Client: The target is a GrpB family protein from Paenibacillus polymyxa.

Target sequence: MNERIHEEQNQKHWPVWATEPVKIVNPDPAWSEQALKIIHQLRELLLPFKVTEIEHIGSTAIPNLSTKPIIDIMAKLESWDRQLLFRNRLREQPGLIQQYDVLKRRLAMENQHDREAYTDAKTDFVQNVLNSGHPKD

Starting minibinder: SPDDLVYYVVVLVDPEGPQPAVRVLRIKDPEIKEEIFRKVRKLLEEFVEELKREIEEEARRRRGGQ

Predicted complex (target, then binder):
Amino acid sequence: MNERIHEEQNQKHWPVWATEPVKIVNPDPAWSEQALKIIHQLRELLLPFKVTEIEHIGSTAIPNLSTKPIIDIMAKLESWDRQLLFRNRLREQPGLIQQYDVLKRRLAMENQHDREAYTDAKTDFVQNVLNSGHPKD
Amino acid sequence: SPDDLVYYVVVLVDPEGPQPAVRVLRIKDPEIKEEIFRKVRKLLEEFVEELKREIEEEARRRRGGQ
Repeated sequence: MNERIHEEQNQKHWPVWATEPVKIVNPDPAWSEQALKIIHQLRELLLPFKVTEIEHIGSTAIPNLSTKPIIDIMAKLESWDRQLLFRNRLREQPGLIQQYDVLKRRLAMENQHDREAYTDAKTDFVQNVLNSGHPKD
Repeated sequence: SPDDLVYYVVVLVDPEGPQPAVRVLRIKDPEIKEEIFRKVRKLLEEFVEELKREIEEEARRRRGGQ
């Protein structure tokens, strides 16, 4: 199982079906609808990894363009180094741990019905921690 | 400076093709990279199967349905 995943991720190129010559087809408005459904599910899945943007890209994202019918989606995630920096700053400043704990408890209570608002408010705290407390280099 | 702090997950989905392709880029930690890859791959495989069912249902309705 894990070896197959590593092999796929280590390939320099996309799978053959993604790069082989394929019939160019007329634009289909369903592509945008399908992309939006995928993006919706991906956003929820990628929240623990600090996703910031998810976009339908490539030729199927361009209206009225005949193309290979491949839906391309790209998601931006925060760097792993920023996650470790966040952890390290909390470890160095016990007051931030308390603030984060209080914030998470409050937001979970206030936003039980609005998961997006809960996530947005947590993201703001994380960004503030990452951007504060260090002089500009 | 903005791009120095971000990683990317890129997916390709062909609704009529084989398995979706997933690439996790710029993440160096192999455990995190593998976790993201596995989760995204599973989600996309389920999405493609649901999409195929919807296409078959629409085709059945056009033929008169049941």

Consultant: All structures and binding changes here are computational predictions, not measurements.

Client: The first trial is Q19L. In the binder's second strand, Q19 grazes target W17. Does the mutation reduce binding?

Consultant: Yes, predicted binding drops, and the binder's placement becomes uncertain. This peripheral position may prefer a polar side chain to a greasy one.

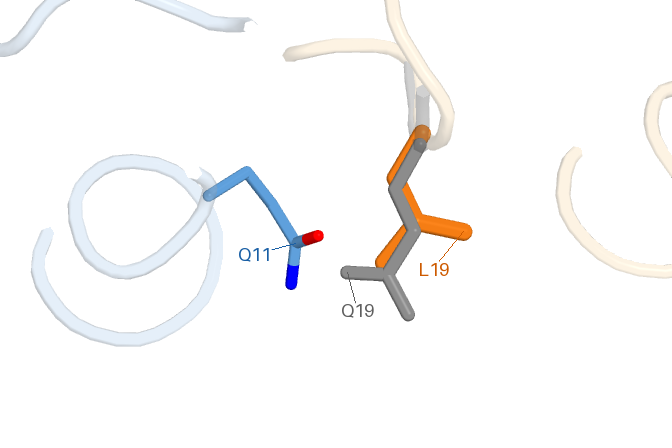
Q19L near target Q11, with the old side chain gray, the new one orange and target residues blue. Throughout, dashed lines are the polar contacts of just the one model drawn; a bond that most other predictions lack is treated as absent in the text.

Client: Binder V10, in the first strand, rests against target W14 and M74. Determine whether binding rises after V10I.

Consultant: Yes, it rises in the prediction, and V10I enters the running best. I10 keeps W14 but no longer contacts M74, while binder L5 gains target V126. Isoleucine retains the branched shape that suits a strand, and its extra carbon may fit better against the tryptophan.

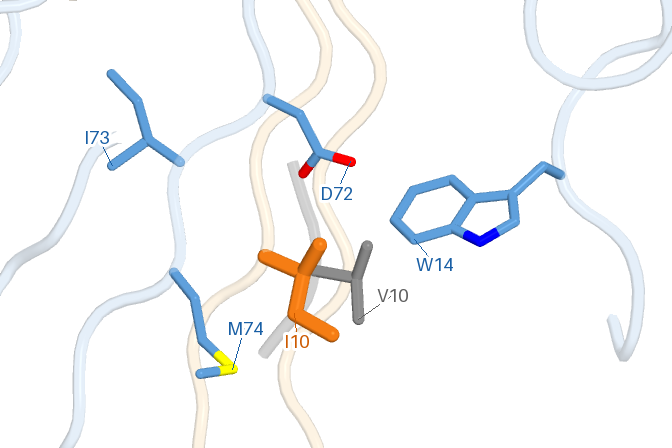
V10I with target W14, D72, I73 and M74.

Client: Would the running best bind better or worse after Q19R, replacing the glutamine that skims target W17?

Consultant: Neither, it is expected to be similar, so Q19 stays. R19 brushes target E8 and W17, and binder R23 picks up target H13. Arginine is long and polar like glutamine, which may be why it is tolerated where leucine is not.

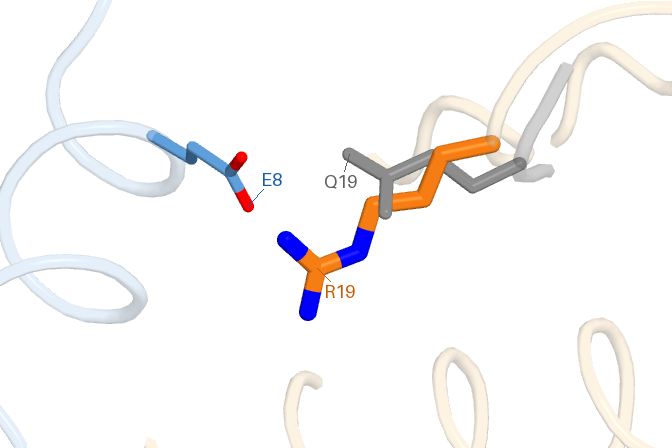
Q19R near target E8, with the old binder laid onto the new pose.

Client: L43, in the binder's helix, lies against target Q41 and L45. Hypothetically, would L43I make binding worse or better?

Consultant: Much worse, by prediction, with no reliable bound arrangement. Isoleucine is the same size but branches next to the backbone, which probably suits both the helix and this patch less well.

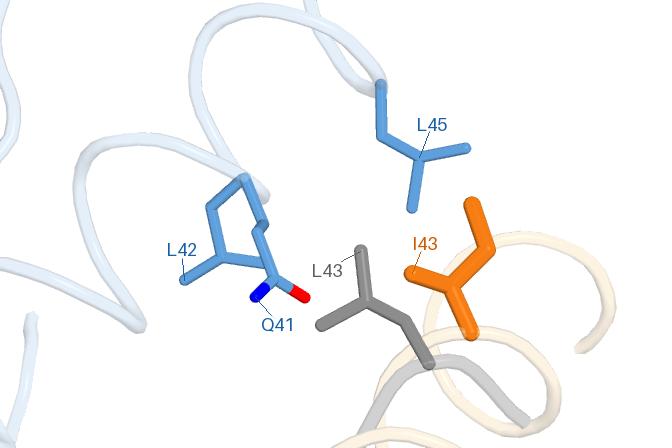
L43I overlaid on the earlier pose, with target Q41, L42 and L45.

Client: Suppose someone swaps in V11L+I32V. Binder V11 forms a backbone hydrogen bond with target I73, while helix residue I32 has no consistent target contact. Would that be an upgrade?

Consultant: No, a large predicted downgrade, and the docking is unresolved. Leucine might disturb the strand pairing, or the smaller valine might loosen the binder's helix. The trial cannot separate them.

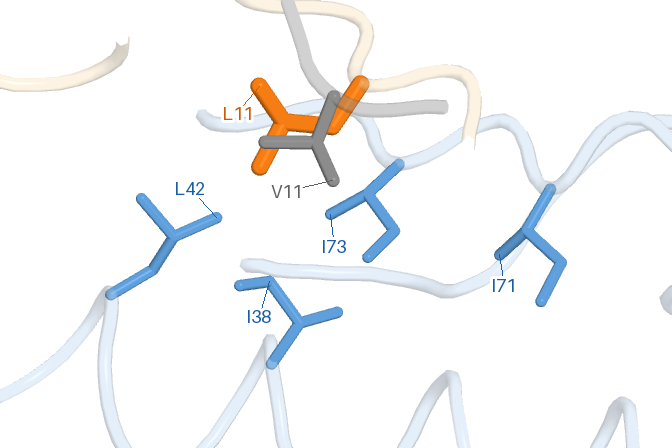
V11L with target I38, L42, I71 and I73.

Client: Binder loop residue L5 touches target V126, and helix residue E35 leans on target F49. Evaluate the effect of L5T+E35Y on affinity.

Consultant: Computed affinity decreases sharply, and the binder has no dependable position. Threonine offers less hydrophobic surface and tyrosine trades charge for bulk, so either could be responsible.

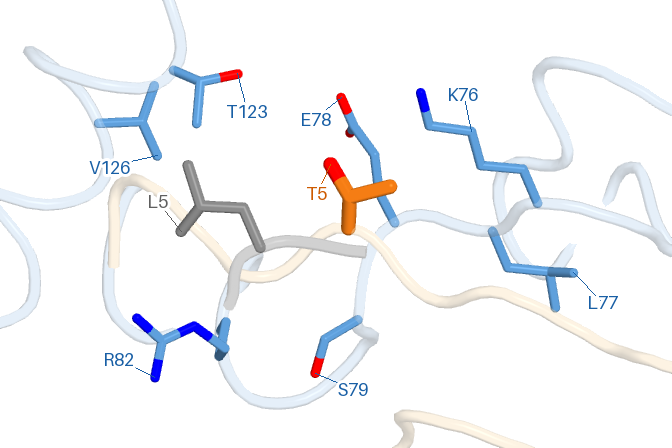
L5T overlaid on the earlier pose, with target K76, L77, E78, S79, R82, T123 and V126.

Client: Does Q19H+E35D reduce binding? Binder Q19 lightly touches target W17, and E35 meets target F49.

Consultant: Yes, it greatly reduces predicted binding and leaves the pose in doubt. Aspartate keeps the charge but is shorter and less comfortable in a helix. That could matter, though the histidine may contribute too.

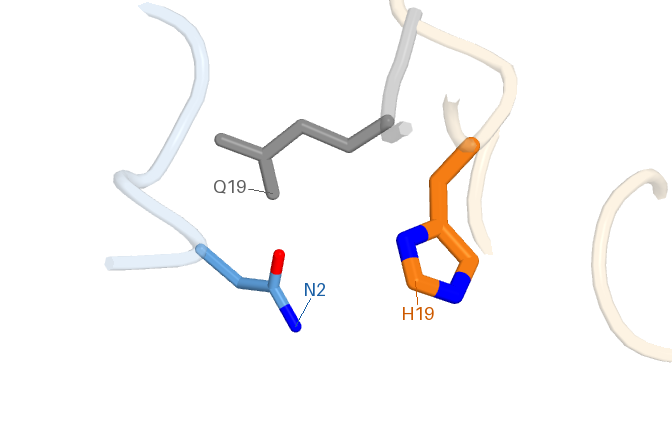
Q19H near target N2.

Client: R23, in the binder's second strand, lies on target W14, and helix residue K33 grazes target Q9. Determine whether binding rises after R23I+K33V.

Consultant: No, it falls steeply in the model, with no trustworthy placement. Both mutations replace long, charged side chains with short, branched ones. Losing arginine's reach across the tryptophan is one possible cause, and putting valine in the helix is another.

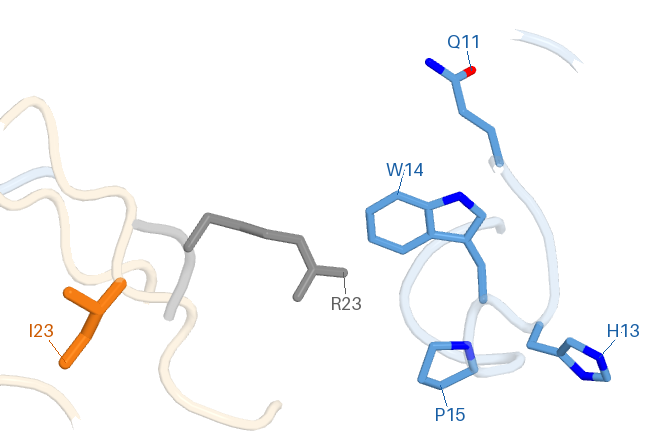
R23I with target Q11, H13, W14 and P15.

Client: Y7, in the binder's first strand, hydrogen-bonds through its backbone to target L77 and contacts target S79 and R82. Would binding be better or worse after Y7I?

Consultant: Far worse, apparently, and the predicted complex is unreliable. Isoleucine normally suits strands, so the cause is unclear. A branched, wholly nonpolar group may fit poorly beside these polar target residues.

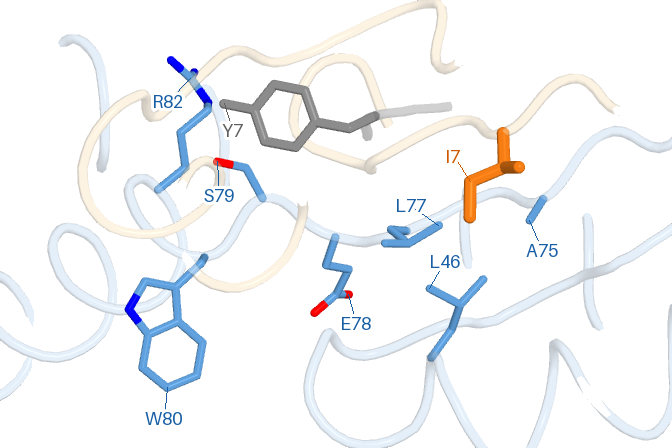
Y7I overlaid on the earlier pose, with target L46, A75, L77, E78, S79, W80 and R82.

Client: D29 sits in a binder loop and makes no lasting contact with the target. Hypothetically, would D29M make binding worse or better?

Consultant: Much worse in the prediction, which no longer settles on a pose. The contacts don't explain it. Aspartate just before a helix often stabilizes its first turn, so the effect may be on the binder's own fold.

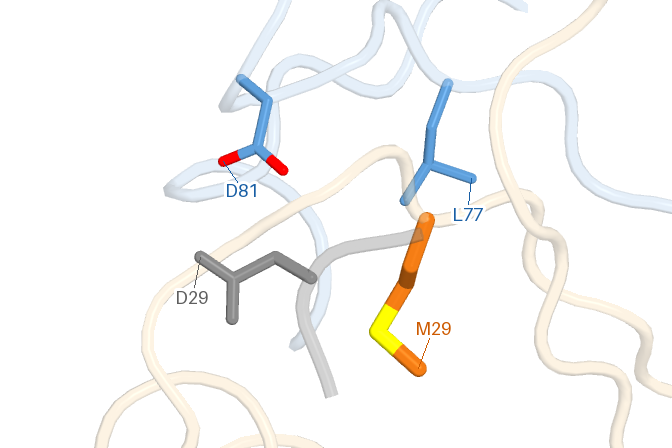
D29M overlaid on the earlier pose, with target L77 and D81.

Client: Suppose someone swaps in D4T+E35S. Binder loop residue D4 just reaches target Q127, and E35 rests on target F49. Is that an upgrade?

Consultant: No, a major computed downgrade, with the binding mode uncertain. Each mutation removes a negative charge. Every variant at position 35 has fared badly, but always alongside another mutation, so E35's importance is only a suspicion.

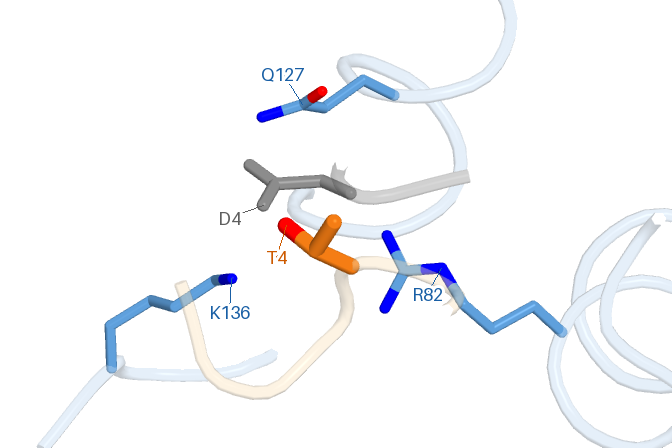
D4T overlaid on the earlier pose, with target R82, Q127 and K136.

Client: Evaluate the effect of L43T on affinity. The binder's leucine contacts target Q41 and L45.

Consultant: Predicted affinity decreases greatly, and no convincing pose emerges. Threonine branches at the backbone like isoleucine and is also smaller and polar, probably a poor match for the target's leucine.

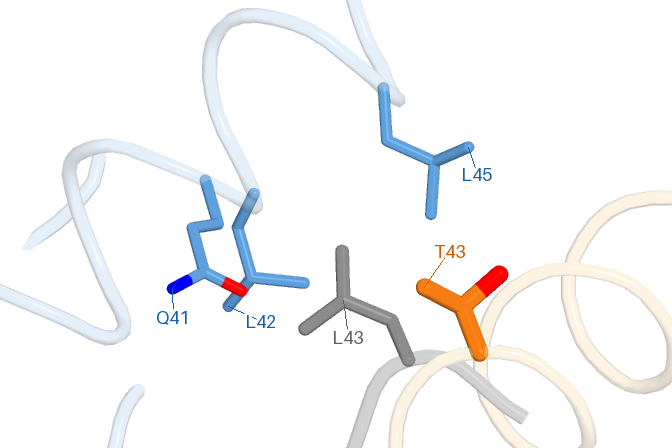
L43T overlaid on the earlier pose, with target Q41, L42 and L45.

Client: Binder V9 makes a backbone hydrogen bond with target A75 and touches target L77, while D29 has no regular partner on the target. Does V9A+D29S reduce binding?

Consultant: Yes, modelled binding drops heavily, and the placement is doubtful. Alanine can keep a backbone bond but gives less hydrophobic cover and favors strands less. Losing D29 may also hurt, as it does when changed alone.

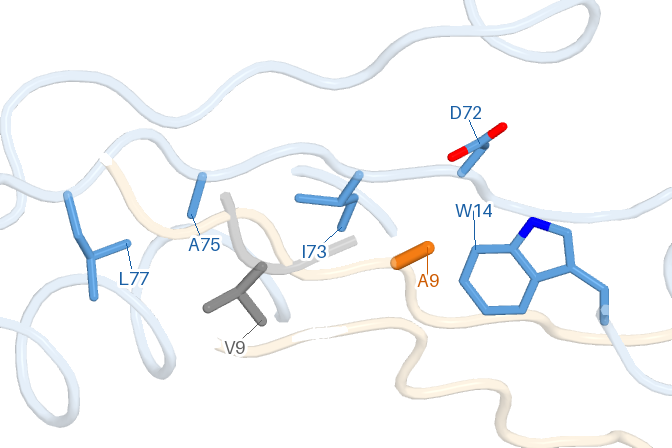
V9A overlaid on the earlier pose, with target W14, D72, I73, A75 and L77.

Client: Determine whether binding rises after Y7E+P20F. Binder Y7 pairs with the backbone of target L77 and touches target S79 and R82. P20, in the second strand, skims target W17.

Consultant: Yes, predicted binding rises greatly, and both mutations join V10I in the running best. E7 keeps the backbone bond and now lies against L77, while F20 only brushes W17. Binder D14 gains target I70, and binder Q19 settles against W17 as P18 leaves it.

Glutamate may suit the partly polar surroundings, and replacing proline may make the second strand more regular. Neither mutation is tested alone, so the credit cannot be assigned.

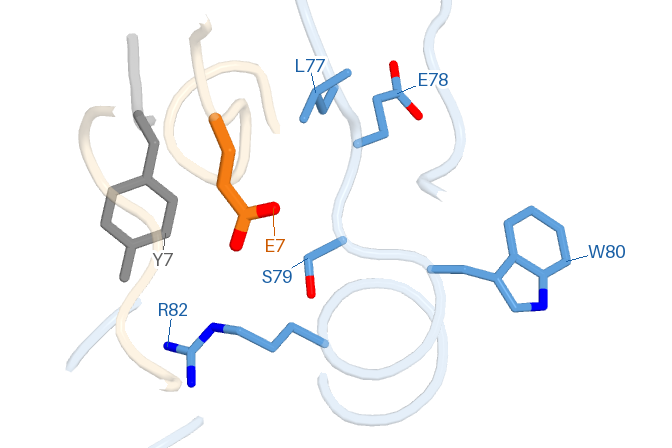
Y7E with target L77, E78, S79, W80 and R82.

Client: Would the new running best bind better or worse after V11A? Binder V11 shares a backbone hydrogen bond with target I73.

Consultant: Far worse, according to the prediction, and the binder shifts. A11 loses that bond and only grazes target I70. Binder E7 loses its bond to target L77, and binder L5 leaves target Q83 and V126. New contacts from binder K39 to target F49, and from binder L43 and L44 to target I38, don't compensate. Valine's shape probably helps keep the strands aligned.

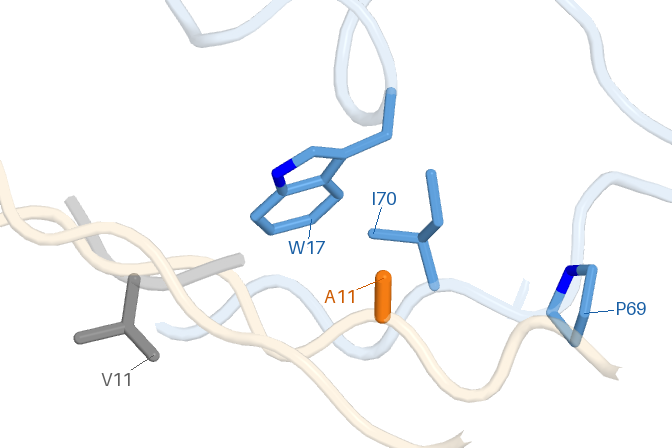
V11A with target W17, P69 and I70, the old binder laid onto the new pose.

Client: Binder L43 now nestles against target Q41, L42 and L45. Hypothetically, would L43H make binding worse or better?

Consultant: Much worse is the prediction, without a credible docked structure. A rigid, polar ring probably fits badly against the target's leucines.

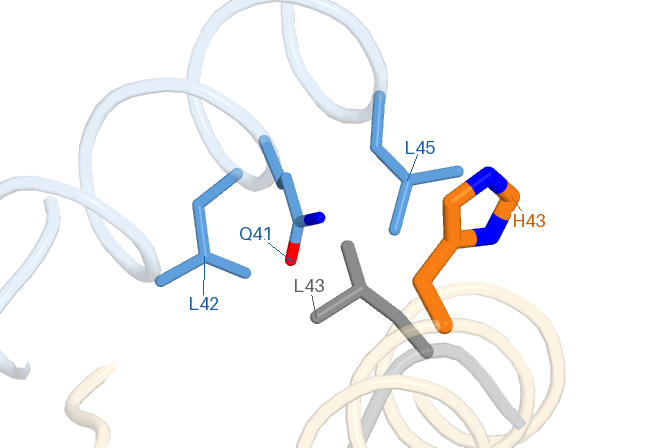
L43H overlaid on the earlier pose, with target Q41, L42 and L45.

Client: Suppose someone swaps in I10F+L12R. In the binder's first strand, I10 touches target W14, and L12 touches target W14, I70 and D72. Would that be an upgrade?

Consultant: No, more of a wash in predicted binding, so neither is kept. F10 contacts target W14 and M74. R12 retains W14 and I70, forms a salt bridge with D72, reaches target W17 and A18, and hydrogen-bonds to A18's backbone. Binder P15 and E16 gain target I71 and P69 respectively, while binder L5 loses target V126. The cost of taking a charge out of water may offset the added contacts.

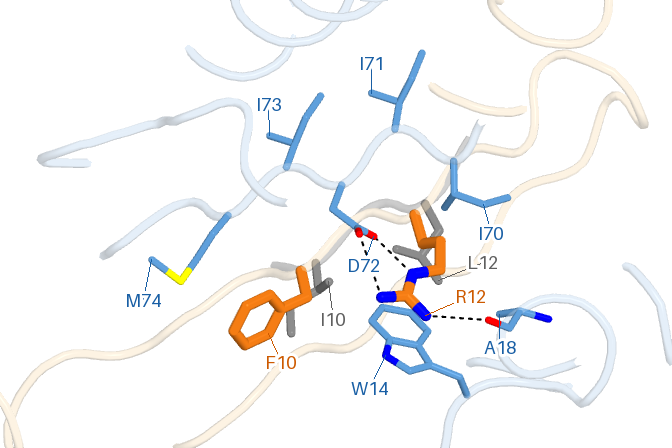
I10F+L12R with target W14, A18, I70, I71, D72, I73 and M74.

Client: Evaluate the effect of L43M on affinity, replacing the leucine against target Q41, L42 and L45.

Consultant: There is no discernible effect on computed affinity, so L43 stays. M43 keeps Q41 and L42 but loses L45. Methionine, like leucine, is hydrophobic, at home in helices and unbranched near the backbone, which plausibly sets it apart from isoleucine, threonine and histidine.

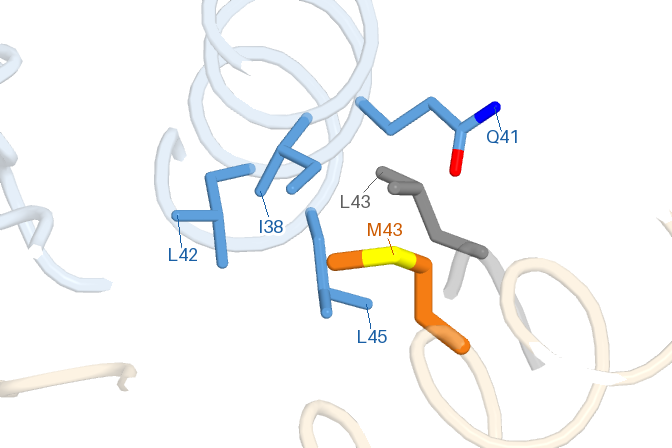
L43M with target I38, Q41, L42 and L45.

Client: F37, in the binder's helix, has no persistent target contact in the running best. Does F37Y reduce binding?

Consultant: No, predicted binding holds, and F37 stays. Y37 makes no stable contact either, so its added hydroxyl probably has little to act on.

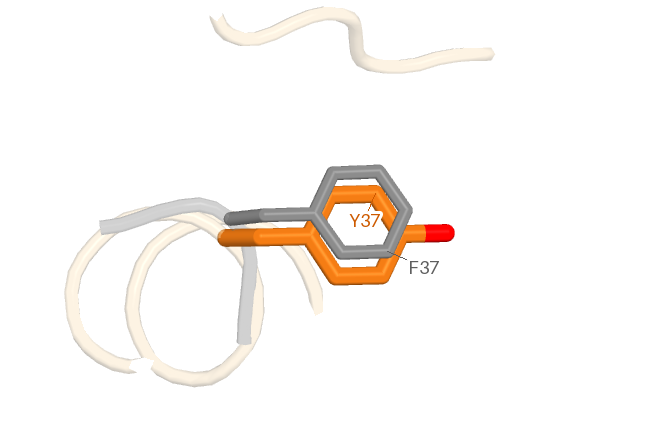
F37Y, with no target residue close enough to be drawn.

Client: Which design is best overall?

Consultant: The one carrying Y7E+V10I+P20F, which has a confidently modelled interface and is predicted to bind far better than the start.

Final sequence: SPDDLVEYVIVLVDPEGPQFAVRVLRIKDPEIKEEIFRKVRKLLEEFVEELKREIEEEARRRRGGQ

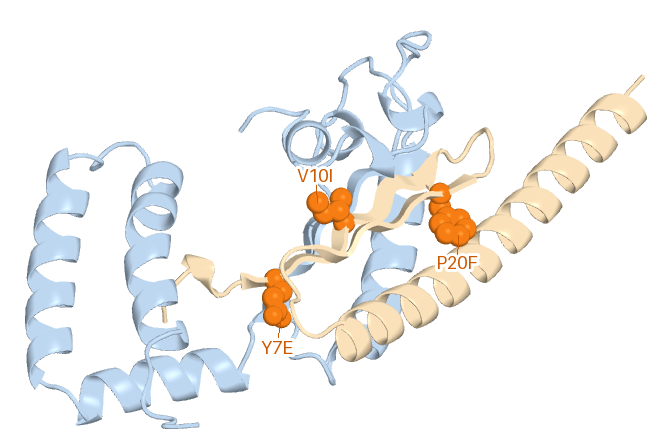
The final complex, with the target pale blue, the binder pale orange and the mutated side chains as orange spheres.

Client: What does this target want from a binder?

Consultant: The predictions favor a strand running alongside the target's, with backbone bonds from binder E7, V9, V11 and V13 to target L77, A75, I73 and I71. They favor valine at 11, isoleucine over valine at 10, and glutamate at 7 together with phenylalanine at 20. Binder I10, L12, A21 and R23 cover target W14, while D14, Q19 and A21 meet target W17. Position 19 appears to prefer a long polar side chain.

The binder's helix supplies a largely hydrophobic face, with I32 and I36 on target F49, V40 and L43 on target L42 and L45, and F47 on target I38. At 43, the predictions favor leucine or methionine.

They argue against isoleucine at 7, alanine at 11, leucine at 19, methionine at 29, and isoleucine, threonine or histidine at 43. Keeping L5, V9, R23 and E35 also looks prudent, though that evidence comes only from paired mutations.